Student: The methionine that opens the target's chain lies right in the binding site. What protein is this?

Tutor: A 2'-5' RNA ligase family protein from Anaerolineales, possibly just one domain. Every structure and outcome here is computed, and none comes from an assay.

Student: The target sequence is: MHGIVTVLTEPHYERVAQLWRALKRQFGVGSPRATAVPHFSYHISPEYDLDALKQVLLETAVSTPPFTGKTTGIGIFPGDEPVVYIPVARTPELQALHNNLWPRLQRIAQGSAPESNYYATSNWFPHITLGHSDINADNLGPIITWLNGQSLTWEIQVNNLTLLHDKGDGSPHSPLHRAELQG

The starting antibody Fv is: VH: QVQLVQSGAEVKKPGSSVKVSCKASGGSFSSRRIGWVRQAPGQGLEWVGSVSPSWGTPNYARKFQGRVTITADKSSNIAYMELTSLRFEDTAVYYCARYEYRKIIFYPGPIGARLAVWGQGTTVTVSS VL: QSALTQPPSASGSPGQSVTISCTGTYNDPDILAYVSWYQQHAGKVPKLMIFEVSKRPSGVPDRFSGSKSGNTASLTVSGLQAEDEADYYCSSANNKTFATVFGGGTKLTVL

Predicted structure:
């Protein structure tokens, strides 16, 4: 599975990595693996036409200046396997970037993944994952109580569009391509 | 290796209730949803419902809403299905089965849910 | 009616290939996205043969294969053997609710 993301910049990159390590140590939570990069996603697909993808990212990057995004605290995606995350606000600048990017990425996406509709413009809920696995009825309450004491409302820099690849075999997901927003 | 062992066969009268148990052995099922599937004589497989042992959250097929209760006791690794107001057409073999699925980092929900581990089945006969 | 439709029967001679179809309802365009297939011999419990369209659990022979095209999923049994005589069910489970549906089943006869 591939994702088109923004990778967090410092100091928030290291802050998320610290939160991942603390959640694993204190609660046994399976975050994105310790070697994962902190990010939020715009689009996913099993595959992309790689040359077309690099062109889409370049064209978007040259027309989009870097801008400030905002995080808004703590969220939970409920279910049998709940996910704990930091929501990213859909500010006018972030929403405009996604509106431009999503349909172009969808045209060059290859393979079938019904989960890609999760990132469609009307459904898009940008977020930074803190806990993805091993969250259950016994530890969810304590995790949220602990996170409530953390500072999770940030101004973040949105300065890149990055292709991440998750092989799905337990190996770390890796950046394959990065475009810097220029404007 | 998780195995699912179900309670023995039951003969019930119309209008009564039956409660079938499903015990996990060789591992825990508290993190995995348990489904219930029935098969009437000479008929196909029919989904009844499921429960999350960890959360206690059930989901029932519409056909059984109001007559079925599916529960789990995670401390004992036993799931239960109770069907009330029994009718002759409820005569079937009732299977419990454990869901398997995968997770990916880009999607918060389960993917590719399927019934991978099956109990041996419990025959419920409704006769007067 | 089930949201998944299968032919009631299929047949083939030993060594040949047989394909069993599973057609989804257009009301749910994603119903076949992660289709599973189950084998059931007479008087036995169902056994998972294929999941996520085309993946085989450990221990399932590679002569069992799955595919999907448009609104139809297919189970193909190649090199047909007498022991393949069984009922076969396609199935779909909702990723959020786990609500699960089965096709009506196909009785495979080995001639």
């Amino acid at each position: 599975m591939h994702g088109i993301v923004t990778v967090l910049t410092e100091p928030h990159y290291e802050r998320v990595a610290q939160l991942w390590r603390a959640l694993k140590r204190q609660f046994g939570v399976g975050s994105p693996r310790a070697t994962a990069v902190p990010h939020f996603s715009y689009h996913i697909s099993p595959e992309y036409d790689l040359d077309a993808l690099k062109q889409v990212l370049l064209e978007t990057a040259v027309s989009t200046p870097p801008f400030t995004g905002k995080t808004t605290g703590i969220g939970i995606f409920p279910g049998d396997e709940p996910v704990v995350y930091i929501p990213v606000a859909r500010t006018p600048e972030l929403q405009a970037l996604h509106n431009n990017l999503w349909p172009r990425l969808q045209r060059i996406a290859q393979g079938s993944a019904p989960e890609s509709n999760y990132y469609a413009t009307s459904n898009w809920f940008p977020h930074i994952t803190l806990g993805h696995s091993d969250i259950n009825a016994d530890n969810l309450g304590p995790i949220i109580t602990w996170l409530n004491g953390q500072s999770l409302t940030w101004e973040i820099q949105v300065n890149n569009l990055t292709l991440l690849h998750d092989k799905g075999d337990g190996s770390p997901h890796s950046p394959l391509h990065r475009a810097e927003l220029q404007g | 290796q998780v195995q699912l062992v179900q309670s023995g066969a039951e003969v019930k009268k119309p209008g009564s209730s039956v409660k079938v148990s499903c015990k996990a052995s060789g591992g825990s099922f508290s993190s995995r949803r348990i489904g219930w599937v029935r098969q009437a004589p000479g008929q196909g497989l029919e989904w009844v419902g499921s429960v999350s042992p960890s959360w206690g959250t059930p989901n029932y097929a519409r056909k059984f809403q109001g007559r079925v209760t599916i529960t789990a006791d995670k401390s004992s690794n036993i799931a239960y299905m109770e069907l009330t107001s029994l009718r002759f057409e409820d005569t079937a073999v009732y299977y419990c089965a454990r869901y398997e699925y995968r997770k990916i980092i880009f999607y918060p929900g389960p993917i590719g849910a399927r019934l991978a581990v099956w109990g041996q089945g419990t025959t419920v006969t409704v006769s007067s | 009616q089930s949201a998944l439709t299968q032919p009631p029967s299929a047949s083939g001679s030993p060594g040949q290939s047989v394909t069993i179809s599973c057609t989804g309802t257009y009301n749910d365009p994603d119903i076949l996205a992660y289709v599973s297939w189950y084998q059931q011999h007479a008087g036995k419990v169902p056994k998972l043969m294929i999941f996520e369209v085309s993946k085989r659990p450990s221990g399932v022979p590679d002569r069992f294969s799955g595919s999907k095209s448009g609104n139809t999923a297919s189970l193909t049994v190649s090199g047909l053997q007498a022991e393949d005589e069984a009922d076969y069910y396609c199935s779909s489970a909702n990723n959020k609710t786990f609500a699960t549906v089965f096709g009506g089943g196909t009785k495979l006869t080995v001639l």

How do they meet?

Tutor: H: and L: mark the antibody's heavy and light chains, each numbered sequentially; unprefixed residues are the target's. In the model, the CDR-H3 loop sets H:Phe106 against Met1, His2, Gly3 and Ile44. Other antibody residues meet the acidic Asp80, Glu81 and Glu115. Each trial is compared with the parent, the best design so far.

Student: The first trial swaps H: tyrosine 107 to methionine and L: alanine 33 to aspartate. Would it outcompete the parent?

Tutor: Yes, the prediction is that it would, so both swaps are kept. H:Met107 lies against Glu115 and Tyr118 as the tyrosine did, and L:Asp33, in CDR-L1, still touches Pro114. Elsewhere, H:Pro110 gains contact with Glu81 while H:Pro108 leaves Val83. Flexible methionine may fit more easily than a ring, but the contacts don't settle why the pair helps.

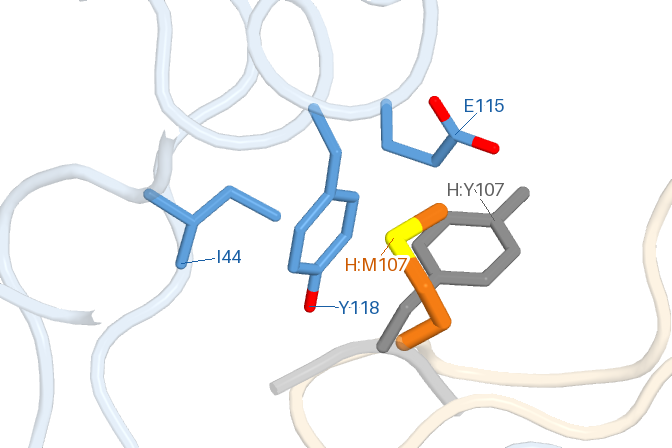
H: tyrosine 107 to methionine near Ile44, Glu115 and Tyr118, with the old side chain gray, the new one orange and target residues blue. Here and below, any dashes link polar atoms that lie close in one sampled model; a bond that most other predictions lack is treated as absent in the text.

Student: Are H: arginine 33 to lysine, H: isoleucine 104 to valine and L: tyrosine 34 to asparagine expected to increase affinity?

Tutor: No; a large decrease is expected, and the antibody can't be placed reliably. In the parent, H:Arg33 in CDR-H1 forms a salt bridge with Asp80, L:Tyr34 hydrogen-bonds to Glu115, and H:Ile104 only grazes Glu115. Lysine keeps the charge but lacks arginine's forked tip, and asparagine is much shorter than tyrosine, so either might weaken a hold on an acid.

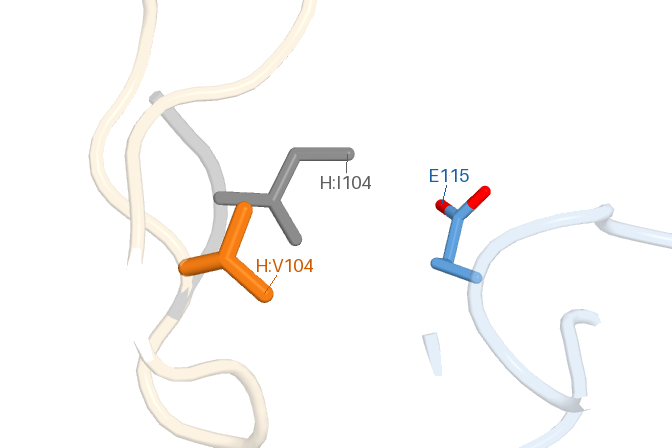
H: isoleucine 104 to valine, shown with Glu115.

Student: Take H: isoleucine 104 to methionine, H: phenylalanine 106 to methionine and H: proline 108 to serine. Harmful or helpful?

Tutor: Very harmful, by prediction, with no trustworthy pose. H:Phe106 had nestled among Met1, His39, Ile44 and their neighbors, while H:Pro108 rested on Phe77 and Tyr118. Removing both rings may cost hydrophobic contact and loop stiffness together.

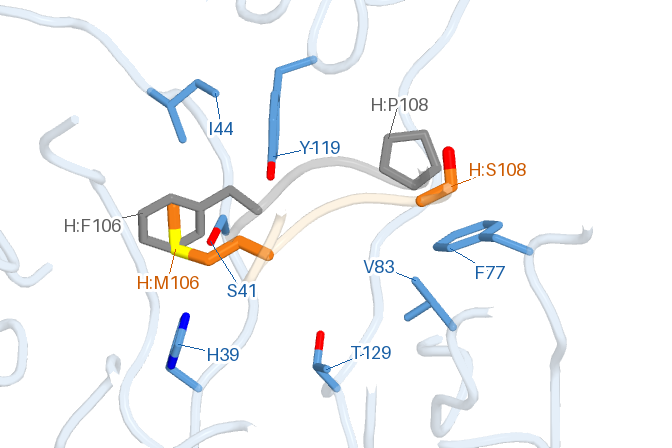
H: phenylalanine 106 to methionine and H: proline 108 to serine, with His39, Ile44, Phe77 and Tyr119.

Student: What would you anticipate from H: arginine 33 to asparagine, H: phenylalanine 106 to tyrosine and H: methionine 107 to tyrosine?

Tutor: A steep decline in predicted binding, again without a dependable pose. Neutral asparagine cannot replace the salt bridge to Asp80, which makes it a suspect. However, H:106 also gains a hydroxyl and H:107 reverts to its starting ring, so the blame can't be assigned.

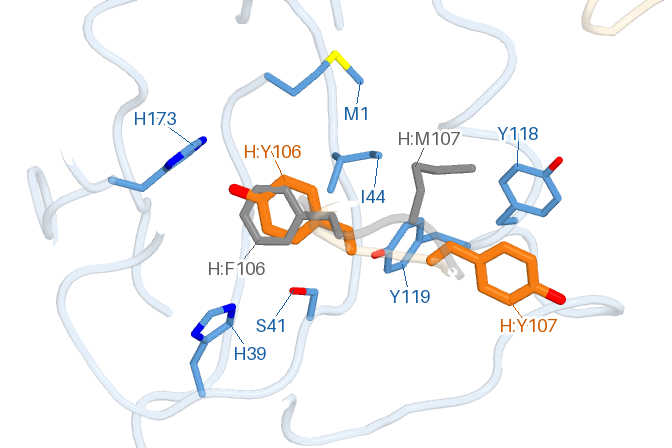
H: phenylalanine 106 to tyrosine and H: methionine 107 to tyrosine, with Met1, Ile44, Tyr118 and His173.

Student: Can H: serine 52 to asparagine, H: phenylalanine 106 to tyrosine and L: aspartate 30 to glutamate out-bind the parent?

Tutor: Yes, in the model they can, and all three carry forward. In CDR-H2, serine hardly reached Asp80, whereas the longer H:Asn52 hydrogen-bonds to it. H:Tyr106 keeps most of the ring's contacts and its backbone bond to Tyr119, and adds a hydrogen bond to His173. L:30 has no lasting contact either way. The new bonds plausibly explain the gain, and tyrosine at H:106 is evidently tolerable.

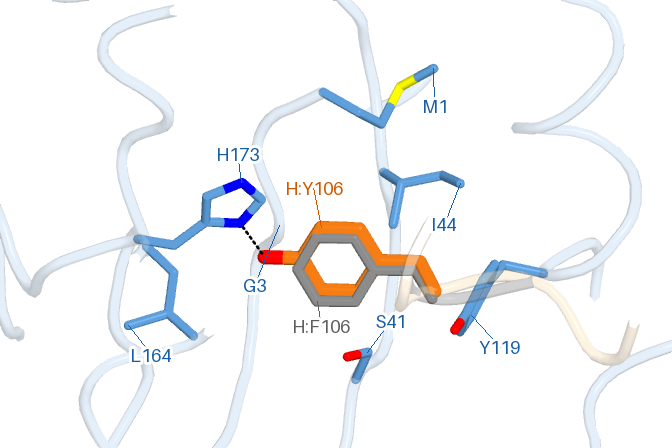
H: phenylalanine 106 to tyrosine, with Met1, Ile44, Tyr119 and His173.

Student: Would a variant with H: tyrosine 101 to tryptophan, H: isoleucine 104 to leucine and H: proline 108 to lysine outcompete the parent?

Tutor: No, it is predicted to lose badly. H:Trp101 preserves the hydrogen bond to Glu81. But H:Leu104 gives up Met1 and the backbone bond to His132, touching Glu115 and Tyr118, and H:Lys108 loses Phe77. H:Lys103 also leaves His132. The loop seems to shift, perhaps because a flexible, charged chain suits proline's aromatic surroundings poorly.

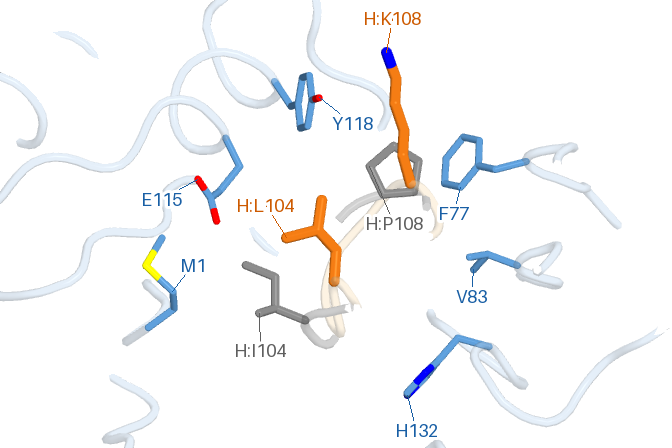
H: isoleucine 104 to leucine and H: proline 108 to lysine, with Met1, Phe77, Tyr118 and His132.

Student: Should we expect higher affinity from H: isoleucine 104 to asparagine, H: arginine 114 to tyrosine and L: asparagine 95 to proline?

Tutor: Yes, an increase is expected, and this becomes the parent. H:Asn104 drops isoleucine's contacts with Met1 and Glu115 but retains the backbone bond to His132. Neither H:114 nor L:95 touches the target consistently, before or after. Meanwhile, H:Met107 gains Ile44 and its own backbone bond to His132, and H:Arg32 pairs with Glu81. The benefit may be indirect, through how the loops settle.

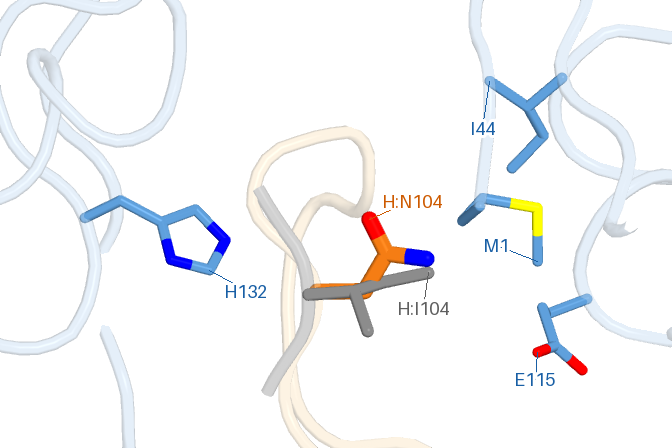
H: isoleucine 104 to asparagine, with Met1, Ile44, Glu115 and His132.

Student: Do H: asparagine 104 to serine, H: tyrosine 106 to phenylalanine and H: methionine 107 to tyrosine harm or help?

Tutor: They harm predicted binding. Both H:104 and H:107 lose their backbone bonds to His132, and H:Tyr107 no longer reaches Ile44. Lacking the hydroxyl, H:Phe106 loses the bond to His173. H:Ile105 moves from Ala34, Thr35 and His132 toward Asp166 and His173, suggesting a less favorable seating of the loop.

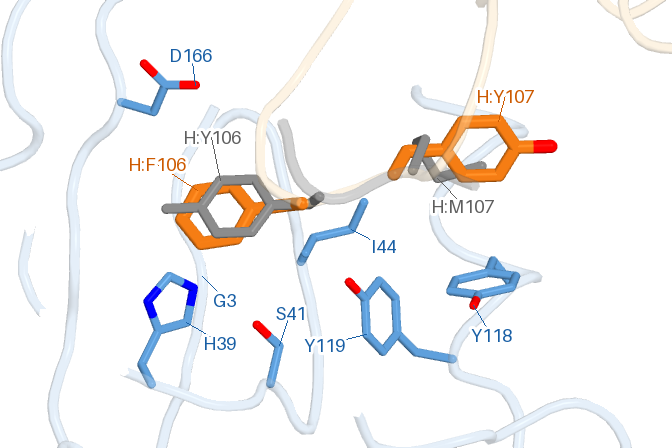
H: tyrosine 106 to phenylalanine and H: methionine 107 to tyrosine, with Ile44, Tyr118, Tyr119 and Asp166.

Student: What do you anticipate for H: asparagine 104 to serine, H: glycine 109 to tyrosine and L: aspartate 33 to phenylalanine?

Tutor: A decline, according to the model. This time H:Ser104 keeps the His132 bond, so serine needn't break it. Neither new ring finds a stable partner, whereas H:Gly109 brushed Glu81 and L:Asp33 touched Pro114. H:Tyr106 gains a bond to Asp166, but H:Ile105 again leaves Ala34 and Thr35. The extra bulk may disturb the fit.

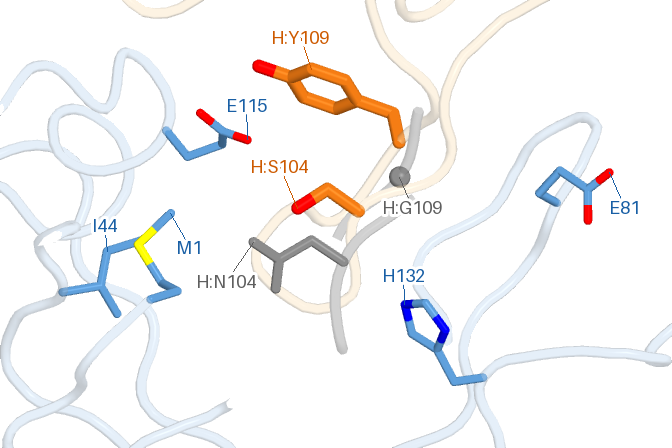
H: asparagine 104 to serine and H: glycine 109 to tyrosine, with Glu81, Glu115 and His132.

Student: With H: proline 110 to lysine and L: aspartate 33 to glycine, can the variant out-bind the parent?

Tutor: No, it falls far short in the prediction. H:Pro110 rested against Glu81, but the lysine makes no sustained contact despite its complementary charge. L:Gly33 scarcely reaches Pro114. H:Asn104 also loses its His132 bond and H:Met107 loses Ile44, so the proline may have been bracing the loop.

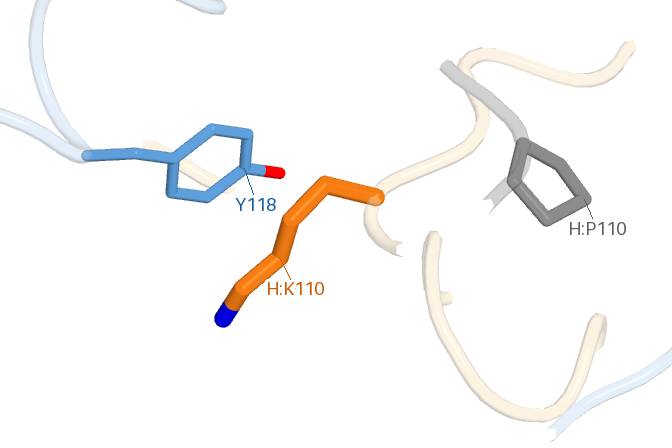
H: proline 110 to lysine near Tyr118, with the old binder laid onto the new pose.

Student: Would H: methionine 107 to isoleucine, H: glycine 109 to histidine and H: isoleucine 111 to threonine beat the parent?

Tutor: No, the model has them losing. H:Ile107 keeps methionine's packing partners but not its backbone bond to His132, and H:Asn104 loses its bond there too. H:His109 gains a hydrogen bond to Tyr118, while H:Thr111 still touches Glu115. That new bond apparently cannot offset the losses; branching near the backbone at H:107 might contribute.

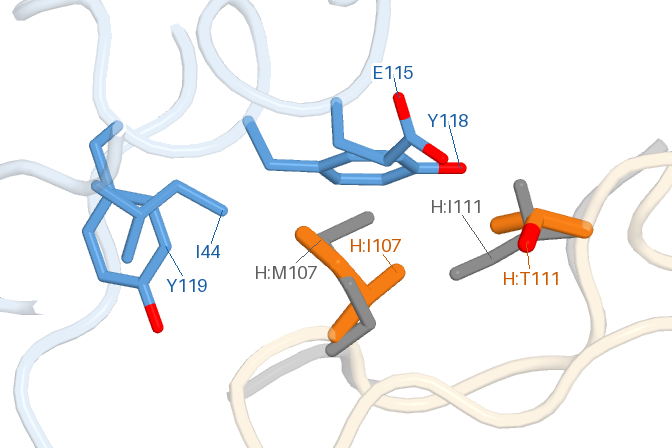
H: methionine 107 to isoleucine and H: isoleucine 111 to threonine, with Ile44, Glu115 and Tyr118.

Student: Is affinity expected to rise with H: asparagine 104 to proline, H: isoleucine 111 to lysine and L: aspartate 33 to asparagine?

Tutor: No; a sharp drop is expected. H:Pro104 retains the His132 bond and L:Asn33 stays on Pro114. H:Lys111 adds a salt bridge to Glu115, where isoleucine only packed. However, H:Arg102 loses its bridge to that same acid, and H:Lys103 loses its bridge to Glu81. The added charge may simply displace an existing partner.

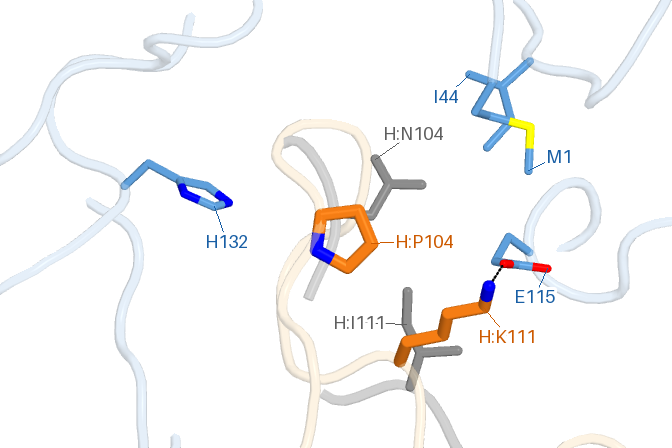
H: asparagine 104 to proline and H: isoleucine 111 to lysine, with Met1, Glu115 and His132.

Student: Harmful or helpful: H: tyrosine 106 to phenylalanine, H: proline 108 to tyrosine and L: glutamate 30 to leucine?

Tutor: Strongly harmful, the prediction says. H:Tyr108 keeps Phe77 and Tyr118, reaches His127, and bonds to the backbones of Tyr118 and Phe125. Yet H:Phe106 loses the His173 bond, and H:Asn104 and H:Ile105 lose their hold on His132. L:Leu30 gives up only a faint touch on Asn117. Accommodating the big ring at H:108 may pull the loop out of position.

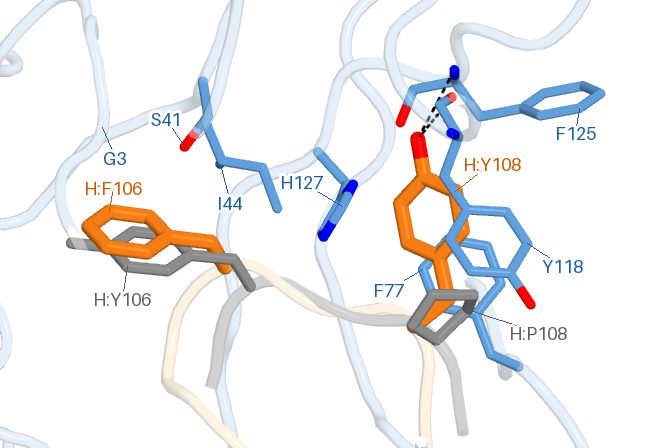
H: tyrosine 106 to phenylalanine and H: proline 108 to tyrosine, with Ile44, Phe77, Tyr118 and His127.

Student: And what would you anticipate from H: arginine 33 to valine, H: isoleucine 111 to arginine and L: tyrosine 34 to leucine?

Tutor: A severe predicted decline, with no credible placement. Valine cannot reproduce the salt bridge to Asp80, nor can leucine make tyrosine's hydrogen bonds to Glu115. Arginine at H:111 might also crowd Glu115, though without a pose that is conjecture.

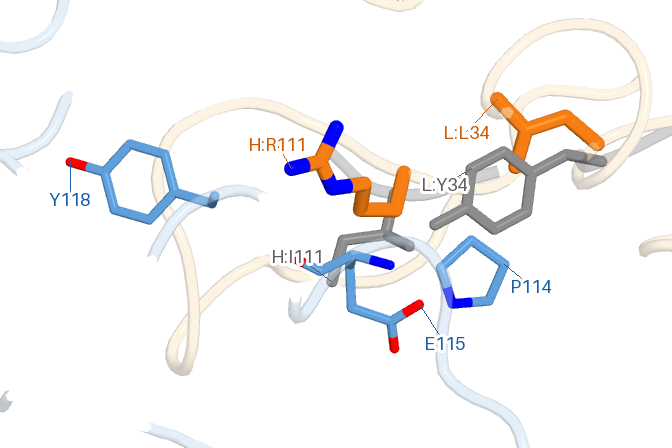
L: tyrosine 34 to leucine and H: isoleucine 111 to arginine near Pro114, Glu115 and Tyr118, with the variant laid onto the earlier design's pose.

Student: Which design is best overall?

Tutor: The seventh trial's, which includes the swaps from the first and fifth. It is predicted to bind far better than the start, with a confidently modelled interface.

Its sequence is: VH: QVQLVQSGAEVKKPGSSVKVSCKASGGSFSSRRIGWVRQAPGQGLEWVGSVNPSWGTPNYARKFQGRVTITADKSSNIAYMELTSLRFEDTAVYYCARYEYRKNIYMPGPIGAYLAVWGQGTTVTVSS VL: QSALTQPPSASGSPGQSVTISCTGTYNDPEILDYVSWYQQHAGKVPKLMIFEVSKRPSGVPDRFSGSKSGNTASLTVSGLQAEDEADYYCSSANPKTFATVFGGGTKLTVL

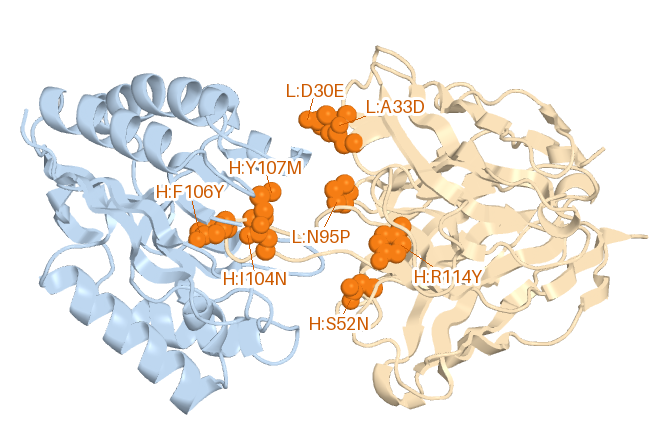
The whole final complex, with the target pale blue, the binder pale orange and side chains that differ from the start as orange spheres.

Student: So what does this target want from a binder?

Tutor: Swaps always came in groups, so individual preferences are inferences. The predictions favor an aromatic ring at H:106 against Met1 and Ile44, preferably tyrosine to bond with His173. Around it, they favor asparagine at H:104 and flexible methionine at H:107, both backbone-bonded to His132, and hydrophobic H:Ile105 against Ala34 and Thr35.

The acids suit positive charges and hydrogen-bond donors: H:Arg33 and H:Asn52 for Asp80; H:Arg32, H:Tyr101 and H:Lys103 for Glu81; H:Arg102 and L:Tyr34 for Glu115. H:Trp55, never varied, covers Pro82 and Leu140.

The predictions disfavor replacing H:Arg33, L:Tyr34 or the prolines at H:108 and H:110, adding bulk at H:109, or putting a positive charge at H:111. A new contact seems worth little if it unseats the CDR-H3 loop.